# Reshaping a nanobody against a winged helix-turn-helix protein

Our target was a winged helix-turn-helix domain-containing protein from Enterobacteriaceae.

Target sequence: MAFPSYKEIEIPLLLEIYNRGGEVSSSSCYKPLGKIFGLTHTEMTILLPDDTNRPQWNNMVQWARKKLVDYKYLHNAKESGLGIWKLTPDGIKKAESLSTRLNIDYPDDVPETFESPRII

Starting nanobody, numbered sequentially along the chain: QVQLVESGGGVVQPGRSLRLSCAASGSIGLIVSMGWYRQAPGKQRELVASIIVFIDEINYADSVKGRFTISRDNSKNTMYLQMNSLKPEDTAVYYCYANILRLTRSGRFRAHDYWGQGTQVTVSS

The predicted pose of the binder on its target:
Amino acid sequence: MAFPSYKEIEIPLLLEIYNRGGEVSSSSCYKPLGKIFGLTHTEMTILLPDDTNRPQWNNMVQWARKKLVDYKYLHNAKESGLGIWKLTPDGIKKAESLSTRLNIDYPDDVPETFESPRII
Amino acid sequence: QVQLVESGGGVVQPGRSLRLSCAASGSIGLIVSMGWYRQAPGKQRELVASIIVFIDEINYADSVKGRFTISRDNSKNTMYLQMNSLKPEDTAVYYCYANILRLTRSGRFRAHDYWGQGTQVTVSS
Repeated sequence: MAFPSYKEIEIPLLLEIYNRGGEVSSSSCYKPLGKIFGLTHTEMTILLPDDTNRPQWNNMVQWARKKLVDYKYLHNAKESGLGIWKLTPDGIKKAESLSTRLNIDYPDDVPETFESPRII
Repeated sequence: QVQLVESGGGVVQPGRSLRLSCAASGSIGLIVSMGWYRQAPGKQRELVASIIVFIDEINYADSVKGRFTISRDNSKNTMYLQMNSLKPEDTAVYYCYANILRLTRSGRFRAHDYWGQGTQVTVSS
């Protein structure tokens, strides 16, 4: 499956940061978000076609983060520090509102073994 | 267990209108995005219109801008596609789509894509 759009990553990113107490290092987000969308390790290591040696997945997550900053749900780098992603008060309120719709208890990963093809 | 059901497809003459509906049912978590894709014979499935629910951002393919309008009715968990000024090149199977975020018992998030069965739209004289 192709990557989700960065616009589809915005809510999961907001909620992931919220679930971790509202402040995280940027590098700690890439793998957990990939698992949210069922991405394999191989998919998360596909590089951009430029010479920067950067994973395409990381770049998409960074675009989602940029949009959350634009919406004022995350602090910009000047406010929270380089490599630190931190919720604003508005971001916390938004995450709390969204979390109330996620209090449904679902089984872990049982159906995903049939839908998550391995690359090997 | 989410189900998406399309309706409203059919055969119409060029220049006419159709309204597609997509009803969502079942254990619906948090809808991240929803929209319409279409697939003509021998072609790849392509985005027609989408809503990013978080910010109510609506996007259209260039080929349908000004003619198609996507909307939703949250009270009925229903999404619509109003298709005006239909052209033969709009002929395709139209699929409704949603990306839905769910919370597992261990507190992990999972996002899943859900698709409807498709509804045929045919625009011909």

All the structures and binding effects here were predicted by computation, and none was measured in an experiment.

## 1. R105→H

We began in the nanobody's CDR3 with R105→H. The arginine lay against target D105 and Y106, with a salt bridge to D105 and backbone hydrogen bonds to target Y106 and D108.

The mutation was predicted to impair binding, so the starting design remained the current lead. The mutant could not be placed reliably, but a shorter, mostly neutral histidine probably could not maintain that salt bridge.

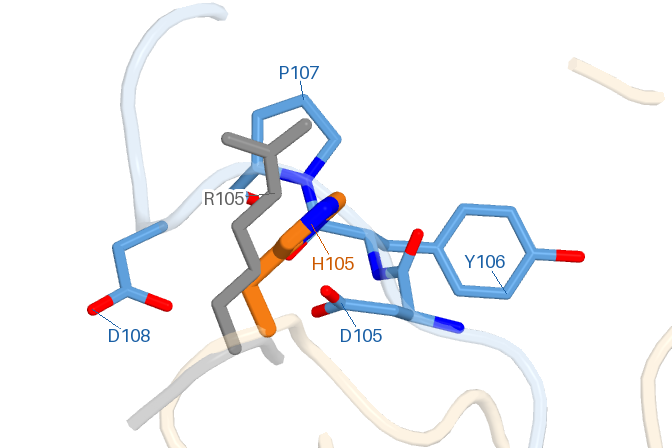
R105→H overlaid on the earlier pose, with the old side chain gray, the new one orange, and target D105, Y106, P107 and D108 blue. Each close-up shows one of several predicted models, with close polar atoms joined by dashes; the text follows the consensus of the predictions, so the two can differ.

## 2. L30→M and R108→L

In CDR1, L30→M replaced a leucine nestled against target L98, R101 and L102. In CDR3, R108→L replaced an arginine with no stable partner.

Predicted binding was weaker. No trustworthy binding geometry emerged, so the cause stayed unresolved.

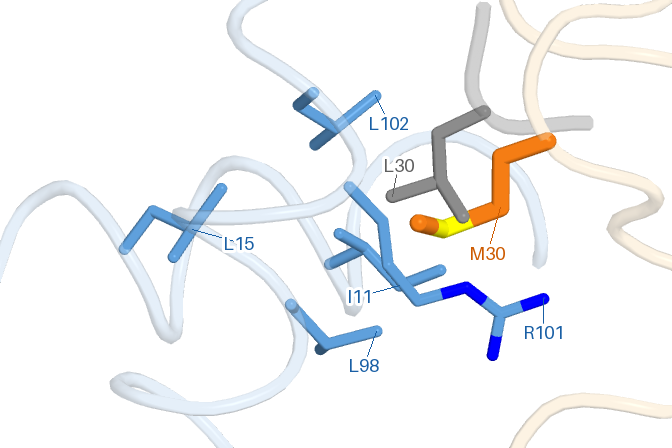
L30→M beside target L98, R101 and L102.

## 3. N99→D and T104→I

Next came two CDR3 mutations. N99→D altered a residue that grazed target E8 and F37, and T104→I one that hydrogen-bonded to target D108.

This was a far poorer predicted binder, with no dependable placement. Aspartate may have repelled target E8, and isoleucine lacked threonine's hydroxyl. Either could have been responsible.

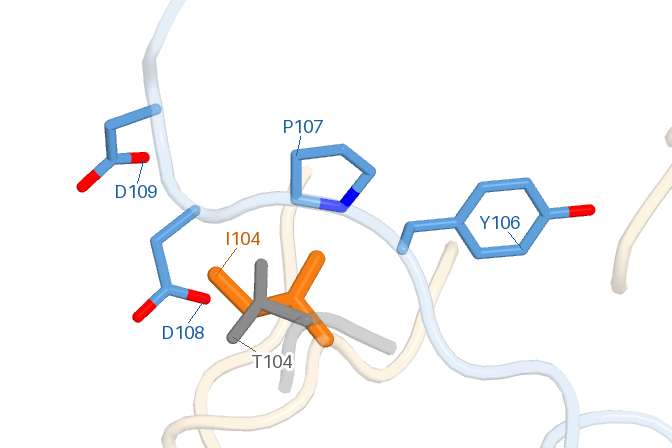
T104→I overlaid on the earlier pose, near target Y106, P107, D108 and D109.

## 4. I28→V and R108→M

I28→V shortened a CDR1 residue that only brushed target I104, while R108→M replaced the unengaged arginine.

Predicted binding hardly changed, and the current lead stayed. Neither new residue held a lasting contact, which suggested peripheral positions. Nanobody R110 lost its salt bridge to target E112 at little apparent cost.

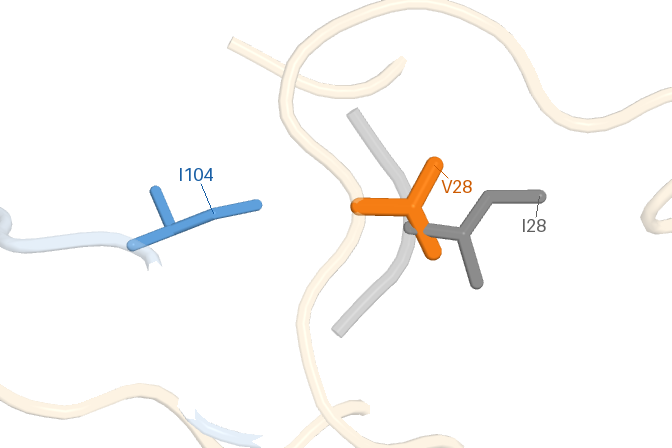
I28→V near target I104.

## 5. F109→M

F109→M exchanged a CDR3 ring that rested on target L15, N19, I36 and L102.

This single mutation was predicted to improve binding, and the mutant became the current lead. Methionine retained target L15, I36 and L102 and traded N19 for E16, although nanobody R105 lost its backbone bond to target D108. A flexible chain plausibly fitted this largely hydrophobic patch better than a rigid ring.

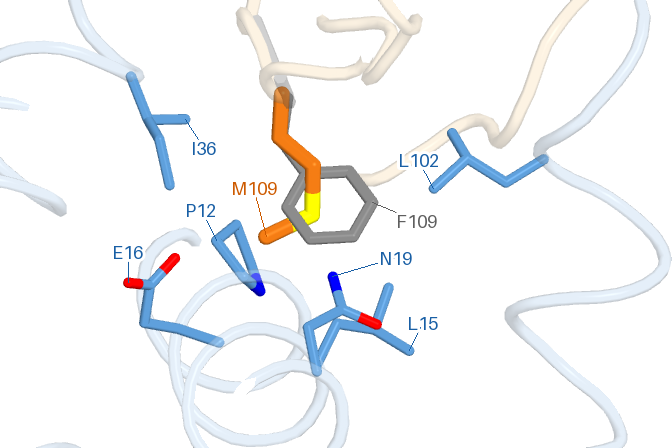
F109→M among target L15, E16, N19, I36 and L102.

## 6. M109→F and R110→H

M109→F replaced that methionine on target L15, E16, I36 and L102, and R110→H changed its neighbor, which now skimmed target K35 and I36.

Predicted binding was much weaker. Phenylalanine resumed its old contacts, and histidine only grazed target I36 and E112. Undoing the earlier gain probably contributed, and losing a positive charge near target E112 may have added to the cost.

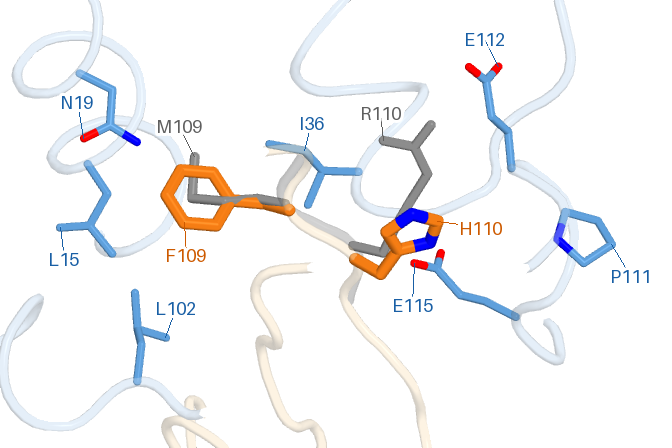
M109→F and R110→H with target L15, I36, L102 and E112.

## 7. F54→T and R108→E

F54→T removed a CDR2 ring surrounded by target E10, I11, L14, L68, Y71, Y73, K94 and L98. R108→E reversed the unpartnered arginine's charge.

The result was a comparable predicted binder, and it was not kept. Threonine touched target I11 and L98, its backbone bonded to target K94, and the glutamate formed a salt bridge with target K35. These polar gains may have offset the lost packing.

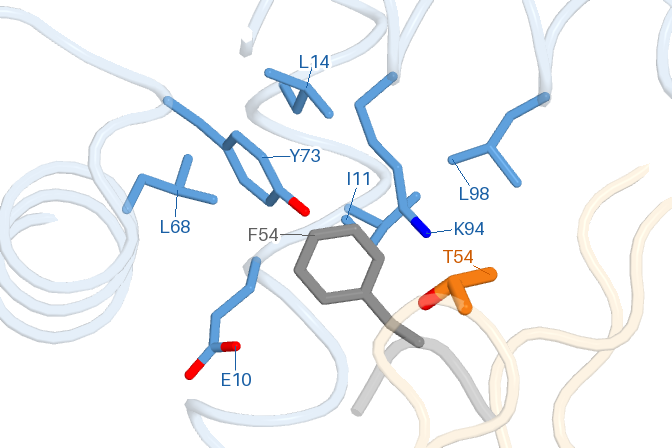
F54→T amid target I11, Y73, K94 and L98.

## 8. S27→H and R102→L

S27→H changed a CDR1 serine hydrogen-bonded to target D105. R102→L changed a CDR3 arginine in faint contact with target L102, D105 and Y106.

Predicted binding stayed about level, leaving the current lead in place. Histidine merely brushed target D105 and Y106, while the new leucine settled on target V110, perhaps compensating for the missing hydrogen bond.

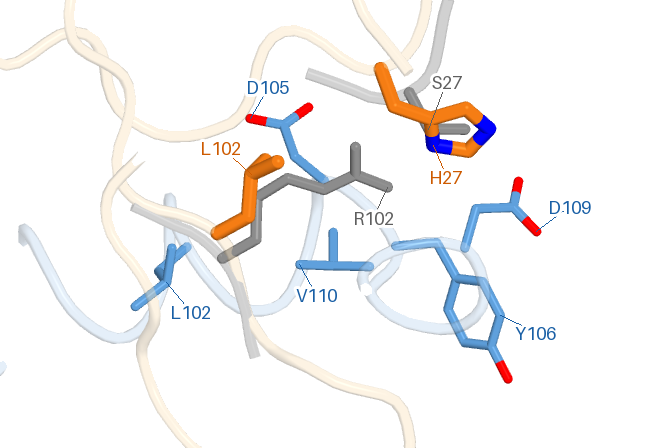
S27→H and R102→L near target D105, Y106 and V110.

## 9. L30→A and L101→W

L30→A trimmed a side chain lying on target L98 and R101, while L101→W enlarged a CDR3 residue on target P12 and L102.

The pair was predicted to impair binding severely. The nanobody shifted: alanine met target L102 and made a backbone bond with R101, and tryptophan lay on target E8, I11 and P12. Despite some new contacts elsewhere, nanobody V32 and S33 lost their hold on target E8. The bulky ring may have displaced them, or alanine may have left CDR1 poorly anchored.

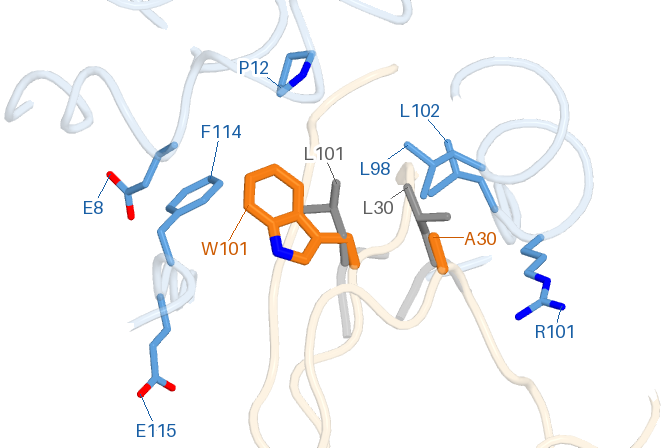
L30→A and L101→W near target E8, P12, R101 and L102, with the earlier nanobody overlaid on the mutant's pose.

## 10. L30→I and H112→N

L30→I reshaped the same leucine on target L98 and R101, and H112→N replaced a CDR3 histidine resting on target V110.

Predicted binding was essentially unchanged, so neither was retained. Isoleucine added target L102, asparagine met target F114, and nanobody S106 and R108 gained polar links to target E112. Extra contacts alone evidently did not ensure a predicted gain.

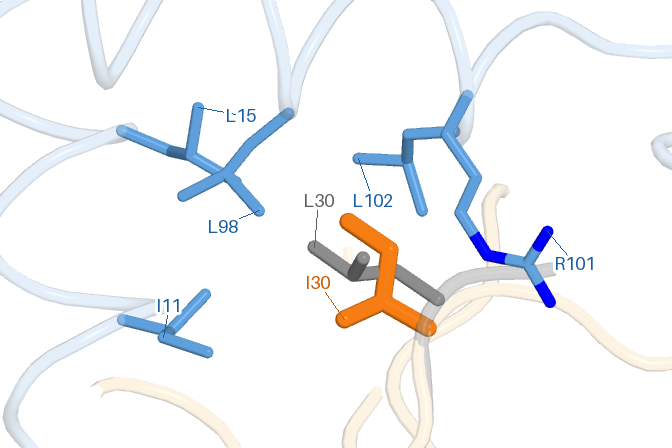
L30→I beside target L98, R101 and L102.

## 11. V32→L

V32→L lengthened a CDR1 valine that leaned on target E8.

Predicted binding was stronger, and L32 joined M109 in the current lead. Leucine reached target I11, P12 and F37, so one additional carbon probably let it trade a charged neighbor for a more suitable hydrophobic surface. Nanobody G29, N99 and S106 also gained contacts, while F54 lost target L98.

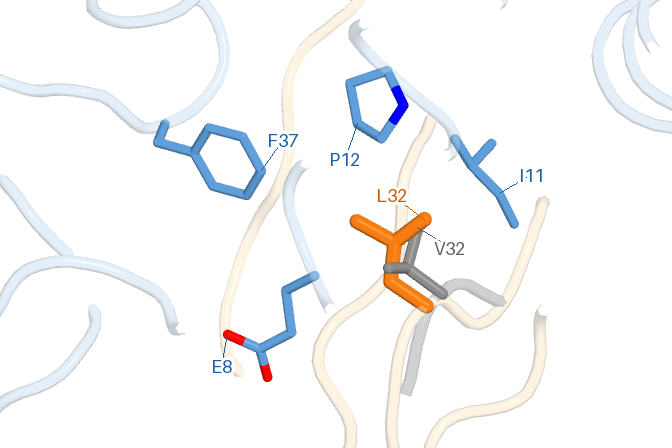
V32→L with target E8, I11, P12 and F37.

## 12. V53→S and L103→R

V53→S changed a CDR2 residue with no consistent partner. L103→R changed a CDR3 leucine lying across target L102, N103 and P107.

With little difference in predicted binding, the current lead stood. Serine remained unengaged, and arginine kept only target L102, suggesting that the other leucine contacts were dispensable.

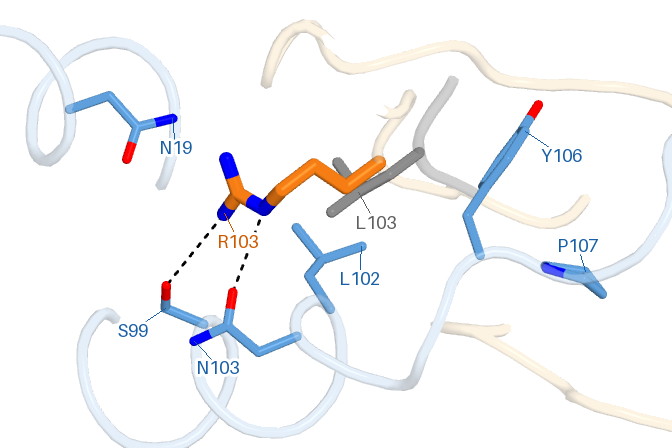
L103→R near target L102, N103 and P107.

## 13. M109→F and R110→H

M109→F and R110→H returned, now alongside L32. Here methionine touched target L15, I36 and L102, while arginine lay on target V110 and hydrogen-bonded to the backbone of E112.

The mutant was again a much poorer predicted binder. Phenylalanine kept the same partners, but histidine moved to target Y106, and nanobody T104 also lost its bond to target E112. Both a poorer ring fit and lost hydrogen bonds were plausible causes.

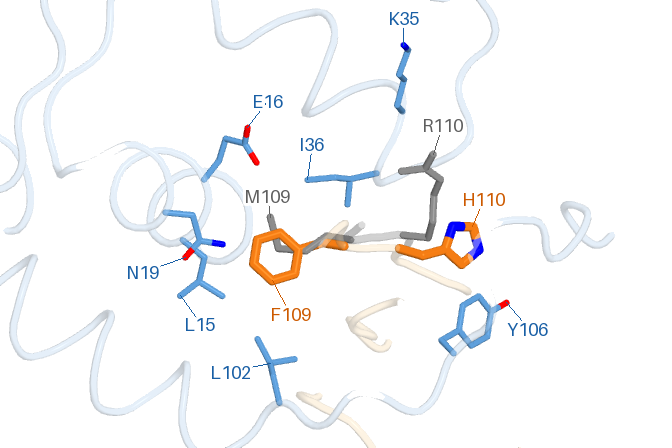
M109→F and R110→H with target L15, I36, L102 and Y106.

## 14. G29→D and M109→F

G29→D replaced a CDR1 glycine whose backbone bonded to target R101 and D105. It came with M109→F, on target L15, I36 and L102.

Predicted binding weakened sharply. Aspartate touched target L102 without those backbone bonds, and phenylalanine added target N19. The glycine may have mattered, but every mutant that restored F109 fared badly, so the ring probably shared the blame.

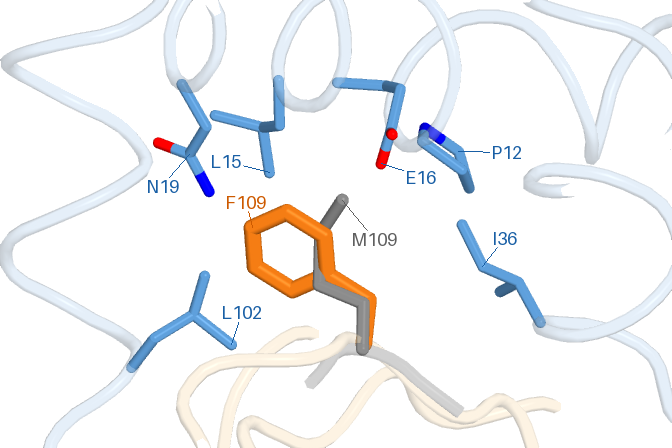
M109→F among target L15, N19, I36 and L102.

## 15. F54→L and I55→T

In CDR2, F54→L replaced the ring against target E10, I11, L68, Y71, Y73 and K94, and I55→T changed its neighbor on target Y71.

The predicted effect on binding was roughly neutral, and the pair was set aside. Leucine retained target E10, I11 and Y71, and threonine also held Y71. An aromatic ring seemed unnecessary here.

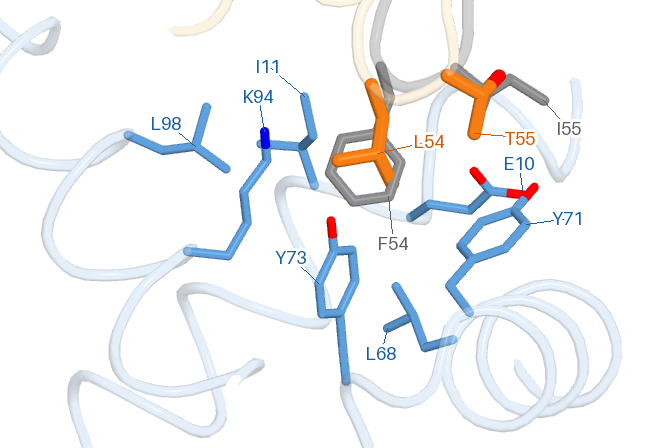
F54→L and I55→T beside target E10, I11, Y71 and Y73.

## 16. L30→I and V53→S

L30→I revisited the leucine on target L98, R101 and L102, this time with V53→S at the unengaged CDR2 position.

Together they made a better predicted binder, which became the current lead. Isoleucine exchanged target R101 for I11, and serine lightly touched target K7, E10 and I11. More hydrophobic surroundings for isoleucine may have helped. However, each mutation had appeared in a neutral pair, so neither could take sole credit.

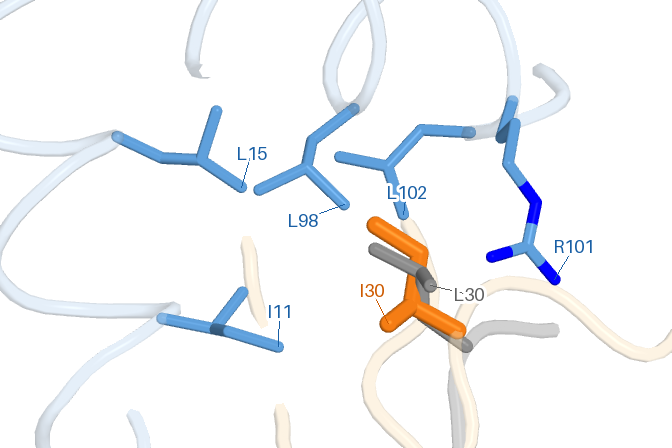
L30→I with target I11, L98, R101 and L102.

## 17. F54→L and N99→R

F54→L replaced the ring now touching target I11, L14, L68, Y71, Y73, K94 and L98. N99→R replaced an asparagine hydrogen-bonded to target R118.

The mutations were predicted to improve binding, and both were kept. Leucine held target I11, Y71 and Y73. Arginine stretched along target M1, E8 and F37 and formed a salt bridge with E8, while nanobody D113 lost its bridge to target R118. The new charge pair was a plausible explanation, consistent with the poor result for the N99→D mutant, but arginine was never tested alone.

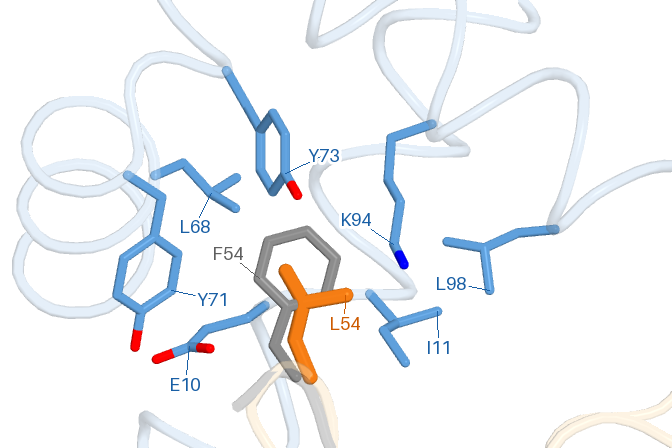
F54→L beside target I11, Y71 and Y73.

## What this target wanted

Mutant 17 was the best design overall, carrying L30→I, V32→L, V53→S, F54→L, N99→R and F109→M. It was a far better predicted binder than the start, with a confidently modelled interface.

Its sequence: QVQLVESGGGVVQPGRSLRLSCAASGSIGIILSMGWYRQAPGKQRELVASIISLIDEINYADSVKGRFTISRDNSKNTMYLQMNSLKPEDTAVYYCYARILRLTRSGRMRAHDYWGQGTQVTVSS

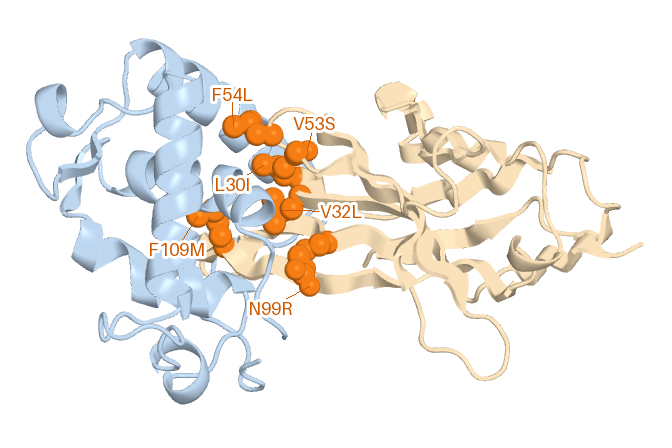
The whole final complex, with the target pale blue, the nanobody pale orange and the mutated side chains as orange spheres.

The predictions favored medium-sized, nonaromatic hydrophobic side chains. Nanobody I30, L32 and L54 gathered around target I11, and a flexible M109 covered target L15, I36 and L102. The unchanged nanobody I52, I55, L101 and L103 extended this packing.

Polar anchors completed the modelled interface. Nanobody R99 and S33 engaged target E8, nanobody E57 paired with target K7, and the backbones of nanobody G29 and A111 bonded to target D105 and I36, respectively.

The clearest predicted preferences, each isolated by a single mutation, were leucine over valine at 32 and methionine over phenylalanine at 109. The predictions also argued against histidine at 105 and, on evidence from paired mutations only, against aspartate at 29 or 99, isoleucine at 104, histidine at 110, and alanine at 30 combined with tryptophan at 101.